# A nanobody against a Rhodobacterales DUF2004 protein

The target is a DUF2004 domain-containing protein from Rhodobacterales, possibly just one domain of it: MTDHNGKEAIARNEIKRVFGTPEGEDNVSLFVTHHLDELSSEEWREVCGAGTPSAQQILSSLALVSKWSSQDSEIIDIFDFSLPKNTTQYVISVAFDGDDISKITMES

The starting binder is a nanobody: EVQLVESGGGLVQAGGSLRLSCAASGSTLSRSPMGWYRQAPGKQRVVVASIFTATFKRYSNSVKGRFTISRDNAKNTVYLQMNSLKPEDTAVYYCWLAGGPGDEYWGQGTQVTVSS

The predicted pose of the binder on its target:
């Protein structure tokens, strides 16, 4: 299976970049802090392999849970990430405008 | 090795309904995101619906209100209930499953033909 979309990789890199910045405060950083407050050590071991994971471990554990076309076309421009194993209904959604990320949101 | 098998396609008159099924096998994929794409004759494959959780689903604008995606995790099976079918829904429908980063799996497709 080949990687047909470098946008997924770009999205993952941007998620990591905005964590801890003002740009990420209401999306990526909120996602991390919310789940650190809500998940047990046992749940974290299932998700990340660590009972008290670092932010980096959490962000590296994100799974692509949807990819989407906002324009009903073959162009995939929305990538949704969340924790694996259905541990949360919250999603980090990354939207592209052309080749550039235009928006990151925390959604449910 | 992941294998996806679609079923439930066929010929139906406009206004009718069909239910597609896609059974996933070959791994512990009960929590993997799944979805449906379709490819109409002469066109590129486009996303129709996807499901992450029972409450996080996405639909293309052309099918919202008519199609419903659902999942039975015990059977590793995703469904697409297609109501109020239109001739423009005619396509081969493909099941999709997200693997790890950069990985994805596809079924062989099931034909849906909607006559006017």
């Amino acid at each position: 299976m080949t990687d047909h979309n470098g946008k997924e990789a770009i999205a993952r890199n941007e998620i990591k970049r905005v964590f801890g910045t003002p740009e990420g405060e209401d999306n990526v950083s909120l996602f991390v802090t919310h789940h650190l407050d809500e998940l047990s050590s046992e749940e974290w071991r299932e998700v990340c392999g660590a009972g008290t994971p670092s932010a980096q471990q959490i962000l590296s554990s994100l799974a692509l849970v949807s990819k989407w076309s906002s324009q009903d076309s073959e162009i995939i421009d929305i990538f949704d990430f969340s924790l694996p194993k259905n541990t949360t209904q919250y999603v980090i959604s990354v939207a592209f405008d052309g080749d550039d990320i235009s928006k990151i949101t925390m959604e449910s | 090795e992941v294998q996806l098998v679609e079923s439930g396609g066929g010929l139906v008159q406009a206004g009718g309904s069909l239910r597609l099924s896609c059974a996933a096998s070959g791994s512990t994929l009960s929590r993997s995101p799944m979805g449906w794409y379709r490819q109409a004759p002469g066109k590129q494959r486009v996303v129709v619906a996807s499901i992450f959780t029972a409450t996080f689903k996405r639909y293309s604008n052309s099918v919202k209100g008519r199609f419903t995606i659902s999942r039975d995790n015990a059977k590793n099976t995703v469904y697409l209930q297609m109501n109020s079918l239109k001739p423009e829904d005619t396509a081969v429908y493909y099941c999709w499953l997200a693997g790890g980063p950069g990985d994805e799996y596809w079924g062989q497709g099931t034909q849906v033909t909607v006559s006017s």

The site centres on the target strand from Leu64 to Trp68, neighbouring strand residues Asp80, Val91, Ser93 and Glu107, and loops around Asp72 and Asn86. The binder approaches with all three CDRs and some framework, and its Arg58 forms salt bridges with target Asp80 and Glu107. Numbering is sequential along each chain, without an antibody scheme. Nothing here is measured: all structures and effects on binding are model predictions.

## CDR2 and the target strands

With F52I, the complex seems more tightly bound in the model. Binder Phe52 lies against target Val65, Ser82 and Val91, whereas isoleucine rests on Val65 and Ser66. Binder Thr53 gains a hydrogen bond to the backbone of target Gln89, although Arg58 loses its salt bridge to Glu107. The smaller, branched side chain may let the loop settle better. This becomes the working design.

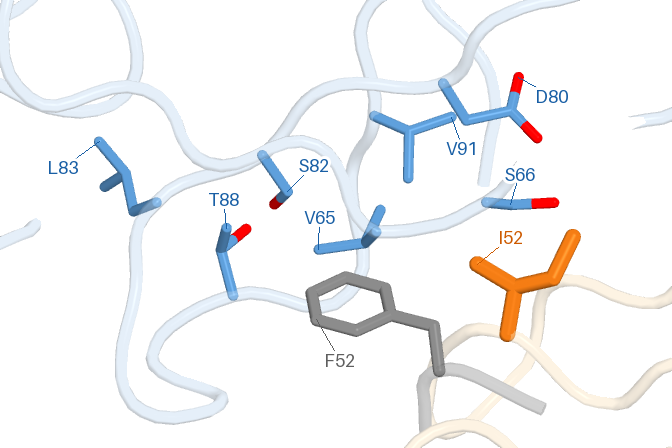
F52I near target Val65, Ser66, Ser82 and Val91, with the old side chain gray, the new one orange and target residues blue. Dashes in these pictures mark polar contacts in a single prediction; the text goes by what most predictions agree on, which may be fewer bonds.

The predicted binding call for S50D is a large loss. Binder Ser50 only grazes target Trp68, and with aspartate the model cannot place the binder reliably. Burying a charge beside that ring is probably costly, and serine stays.

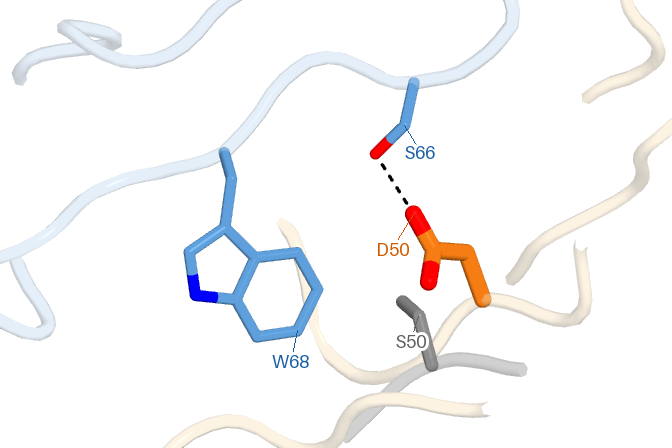
S50D beside target Ser66 and Trp68.

I52L is predicted to weaken binding sharply. The fit of isoleucine against target Val65 and Ser66 gives way to an uncertain pose. Leucine is the same size but branches farther from the backbone, so shape seems to matter here.

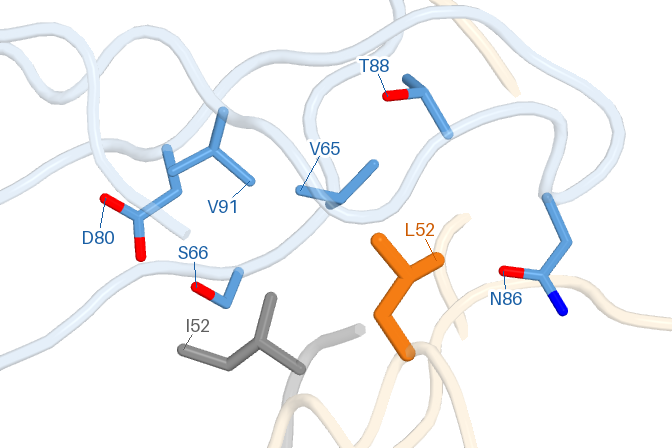
I52L near target Val65, Ser66 and Val91.

For T53G, the prediction is that binding worsens. Threonine both touches target Gln89 and hydrogen-bonds to its backbone. Glycine has no side chain for either job, which may be why no dependable pose emerges.

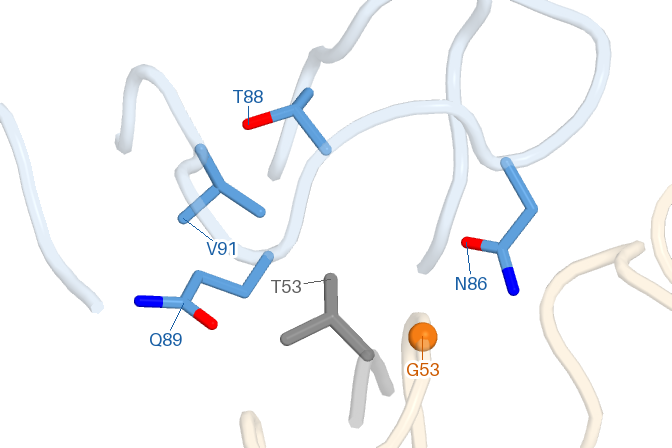
T53G near target Thr88 and Gln89.

With F56L, the modelled complex seems much more loosely bound. Phenylalanine covers target Val91, Glu107 and Ser108, while the leucine variant has no well-defined placement. The broad ring may be needed to span this patch. The working design still carries only F52I.

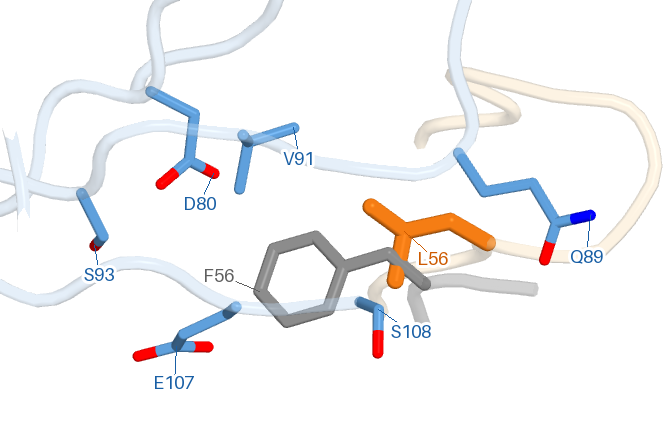
F56L near target Val91, Glu107 and Ser108.

## Around Val65 and Lys67

The computed call for P33G is a large gain. Proline in CDR1 presses on target Val65, which glycine hardly reaches, and binder Trp96 now lies along Val65, Ser66 and Lys67. Some hydrogen bonds disappear, including that from binder Thr53 to target Gln89. Removing the rigid ring plausibly lets CDR3 approach the strand more closely. The mutation is kept.

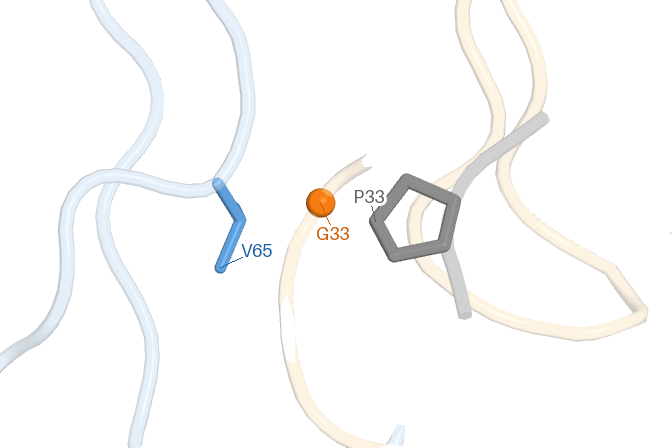
P33G beside target Val65.

W96D is predicted to improve binding. Tryptophan's contacts with target Val65, Ser66 and Lys67 go, and aspartate finds no lasting partner. Instead, binder Ala98 settles on Ser66, Ser30 hydrogen-bonds to target Asn86, and Thr53 recovers its bond to Gln89, while CDR3 gives up contacts with target Glu8 and Arg12. The benefit looks indirect, perhaps from clearing bulk away from the strand. W96D joins the working design.

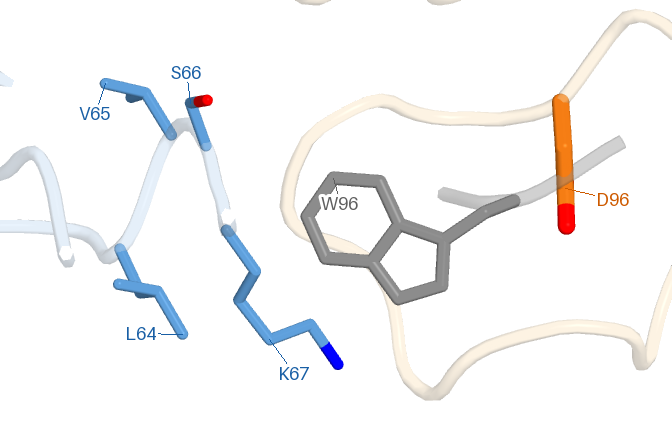
W96D near the target strand from Leu64 to Lys67.

## The rim and the CDR2 contacts

For R31A, the prediction is that binding holds. Arginine leans on target Lys85 and hydrogen-bonds to its backbone, while alanine only brushes Lys85 and Asn86. Those arginine contacts apparently add little overall, and the working design is unchanged.

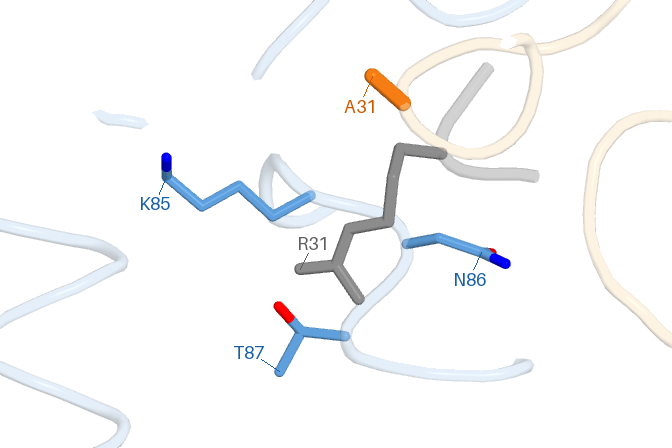
R31A near target Lys85 and Asn86.

With F56L, now on this newer working design, the modelled complex again seems far more loosely bound. Leucine reaches target Val91 and Ser108 but misses Glu107, and binder Thr53 loses its bond to Gln89. That supports the idea that the ring both covers the patch and positions the loop.

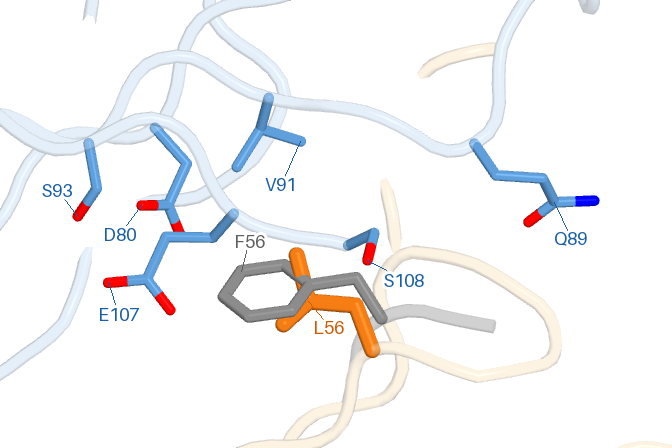
F56L near target Gln89, Val91, Glu107 and Ser108.

The predicted call for P101H is essentially no change. This CDR3 proline skims target His4 and Lys67, and histidine skims only Lys67. The position seems peripheral, and proline stays.

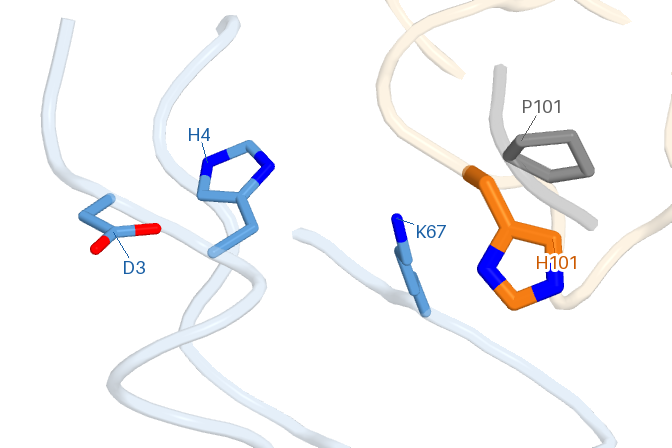
P101H near target His4 and Lys67.

T53V is expected to weaken binding greatly. Valine still touches target Gln89 but lacks the hydroxyl that bonds to its backbone. The main-chain bond between binder Gly99 and target Val65 also goes, as does Arg31's packing on target Lys85. Together with the glycine result, this points to the hydroxyl as threonine's main asset.

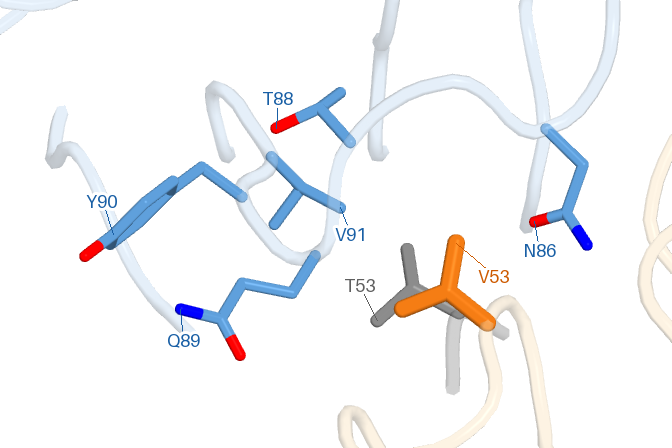
T53V near target Thr88, Gln89 and Tyr90.

For F56Y, the prediction is that binding worsens severely. Tyrosine meets the same target residues as phenylalanine, Val91, Glu107 and Ser108, so the contacts do not explain the drop. The added hydroxyl may be poorly accommodated.

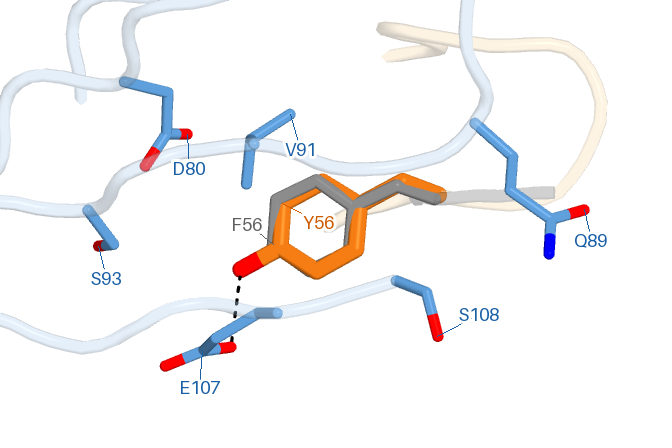
F56Y near target Val91, Glu107 and Ser108.

With R31Y, the modelled complex seems about as tightly bound. Arginine's hold on target Lys85 is gone and tyrosine makes no persistent contact, again suggesting that arginine is dispensable. None of these mutations is carried forward.

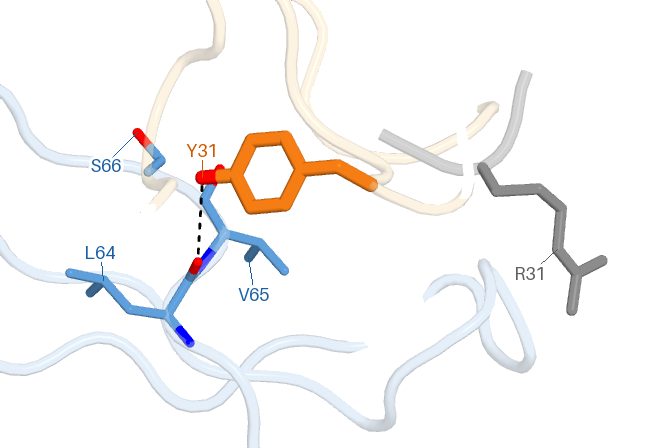
R31Y with target Leu64, Val65 and Ser66, the old binder laid onto the new pose.

## CDR3 along the strand

The computed call for A98E is a large loss. Binder Ala98 sits on target Ser66 and pairs its backbone with that of Lys67, while neighbouring Gly99 pairs with Val65. Glutamate only grazes the strand, and both pairings disappear. There is probably too little room for a long, charged side chain.

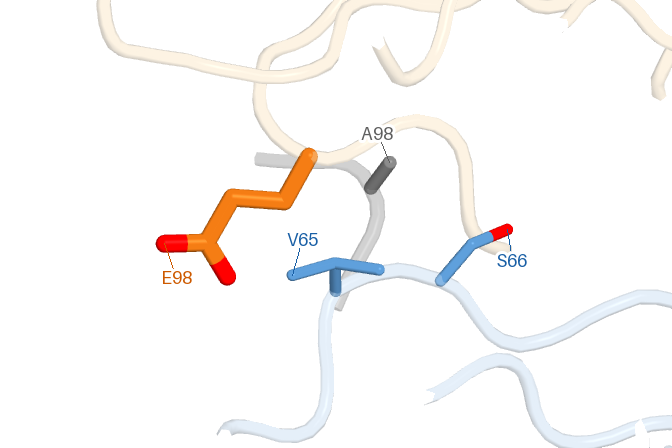
A98E beside target Val65 and Ser66.

A98W is predicted to weaken binding heavily. Tryptophan makes only glancing contact from target Val65 to Lys67, and the same backbone pairings go, along with binder Thr53's bond to Gln89. A new salt bridge from binder Glu104 to target Lys67 does not compensate. Since this side chain is neutral, bulk is the likelier problem.

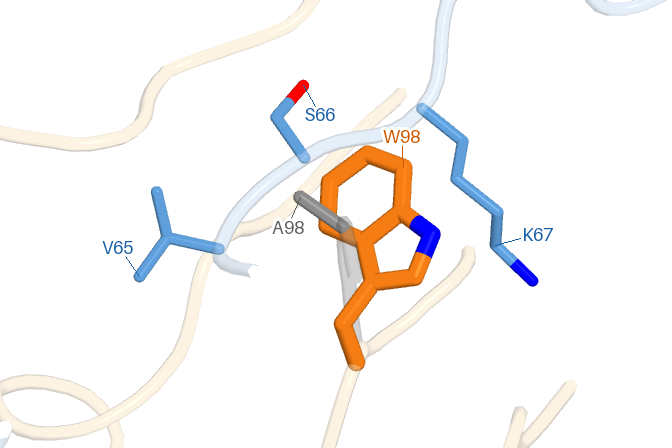
A98W beside target Val65, Ser66 and Lys67.

For A98H, the prediction is that binding worsens drastically. Histidine skims target Leu64 to Lys67, and the backbone pairings break again. Binder Ser50 gains a hydrogen bond to target Ser66, but Ser30 and Thr53 lose theirs. All these larger residues seem to hold the main chains apart, so alanine stays.

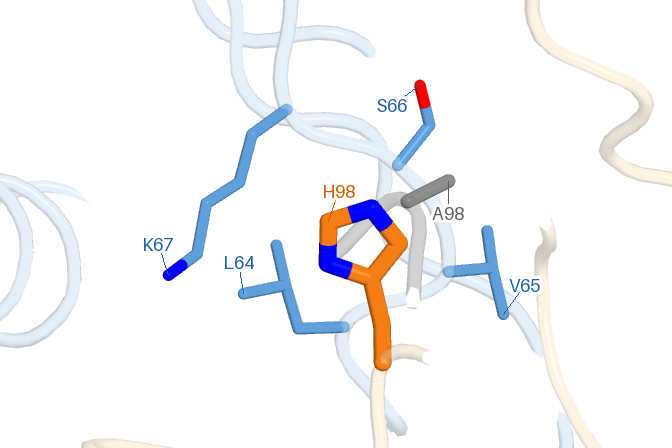
A98H along target Leu64 to Lys67, the old binder laid onto the new pose.

## The Lys85 loop and the Val91 patch

With R31E, the modelled complex seems more tightly bound. Glutamate still rests on target Lys85 but lacks arginine's hydrogen bond, and binder Gly100 loses one to target Lys67. Because alanine and tyrosine made little difference, a negative charge near Lys85 is a plausible cause, although no salt bridge appears. R31E enters the working design.

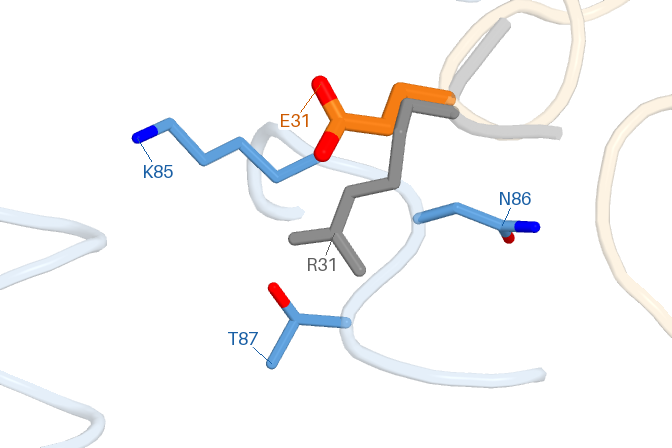
R31E near target Lys85, Asn86 and Thr87.

The predicted call for F56P is a large loss. Proline keeps none of the ring's contacts with target Val91, Glu107 and Ser108, and the binder shifts. Its Lys57 and Arg58 form salt bridges with Glu107, but the Thr53 bond and the Ala98 and Gly99 pairings are lost. The new charge pairs apparently cannot make up for these, and phenylalanine stays.

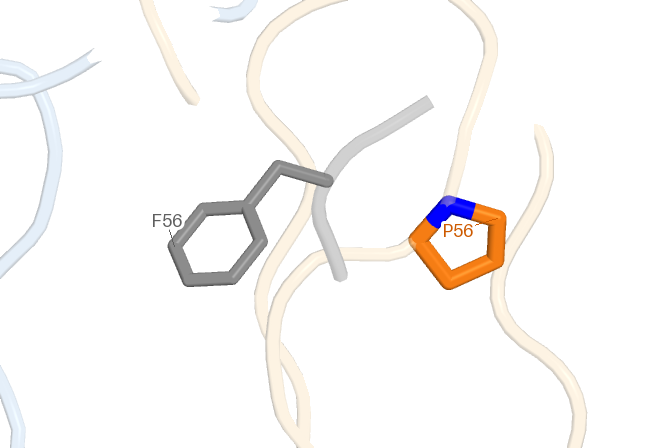
F56P with the old binder laid onto the new pose and no target residue near enough to draw.

## What this target wants

The best design carries R31E, P33G, F52I and W96D, has a confidently modelled interface, and is predicted to bind far better than the start: EVQLVESGGGLVQAGGSLRLSCAASGSTLSESGMGWYRQAPGKQRVVVASIITATFKRYSNSVKGRFTISRDNAKNTVYLQMNSLKPEDTAVYYCDLAGGPGDEYWGQGTQVTVSS

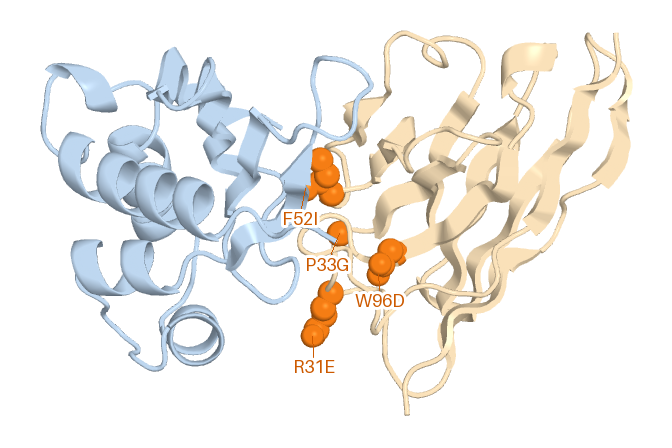
The whole final complex, with the target pale blue, the binder pale orange and side chains that differ from the start as orange spheres.

The predictions favor a binder that brings its CDR3 backbone against the target strand, with Ala98 pairing to Lys67 and Gly99 to Val65. That calls for a small side chain at binder position 98, and seems to be helped by glycine in place of Pro33 and aspartate in place of Trp96.

In CDR2 they favor precise shapes: branched Ile52 on target Val65 and Ser66, the Thr53 hydroxyl on the Gln89 backbone, and the plain Phe56 ring over Val91, Glu107 and Ser108. Binder Arg58 rests on target Trp68 and bonds to Asp80 and Ser93, while framework Gln44, Val46 and Val47 touch Glu74, Ser73 and Trp68 respectively, though none of these was varied. Binder positions 31 and 101 look tolerant, with glutamate preferred at 31 beside target Lys85.

The changes to avoid, by these predictions, are aspartate at binder position 50, bulk at 98, loss of the hydroxyl at 53, and even conservative swaps such as leucine at 52 or leucine or tyrosine at 56.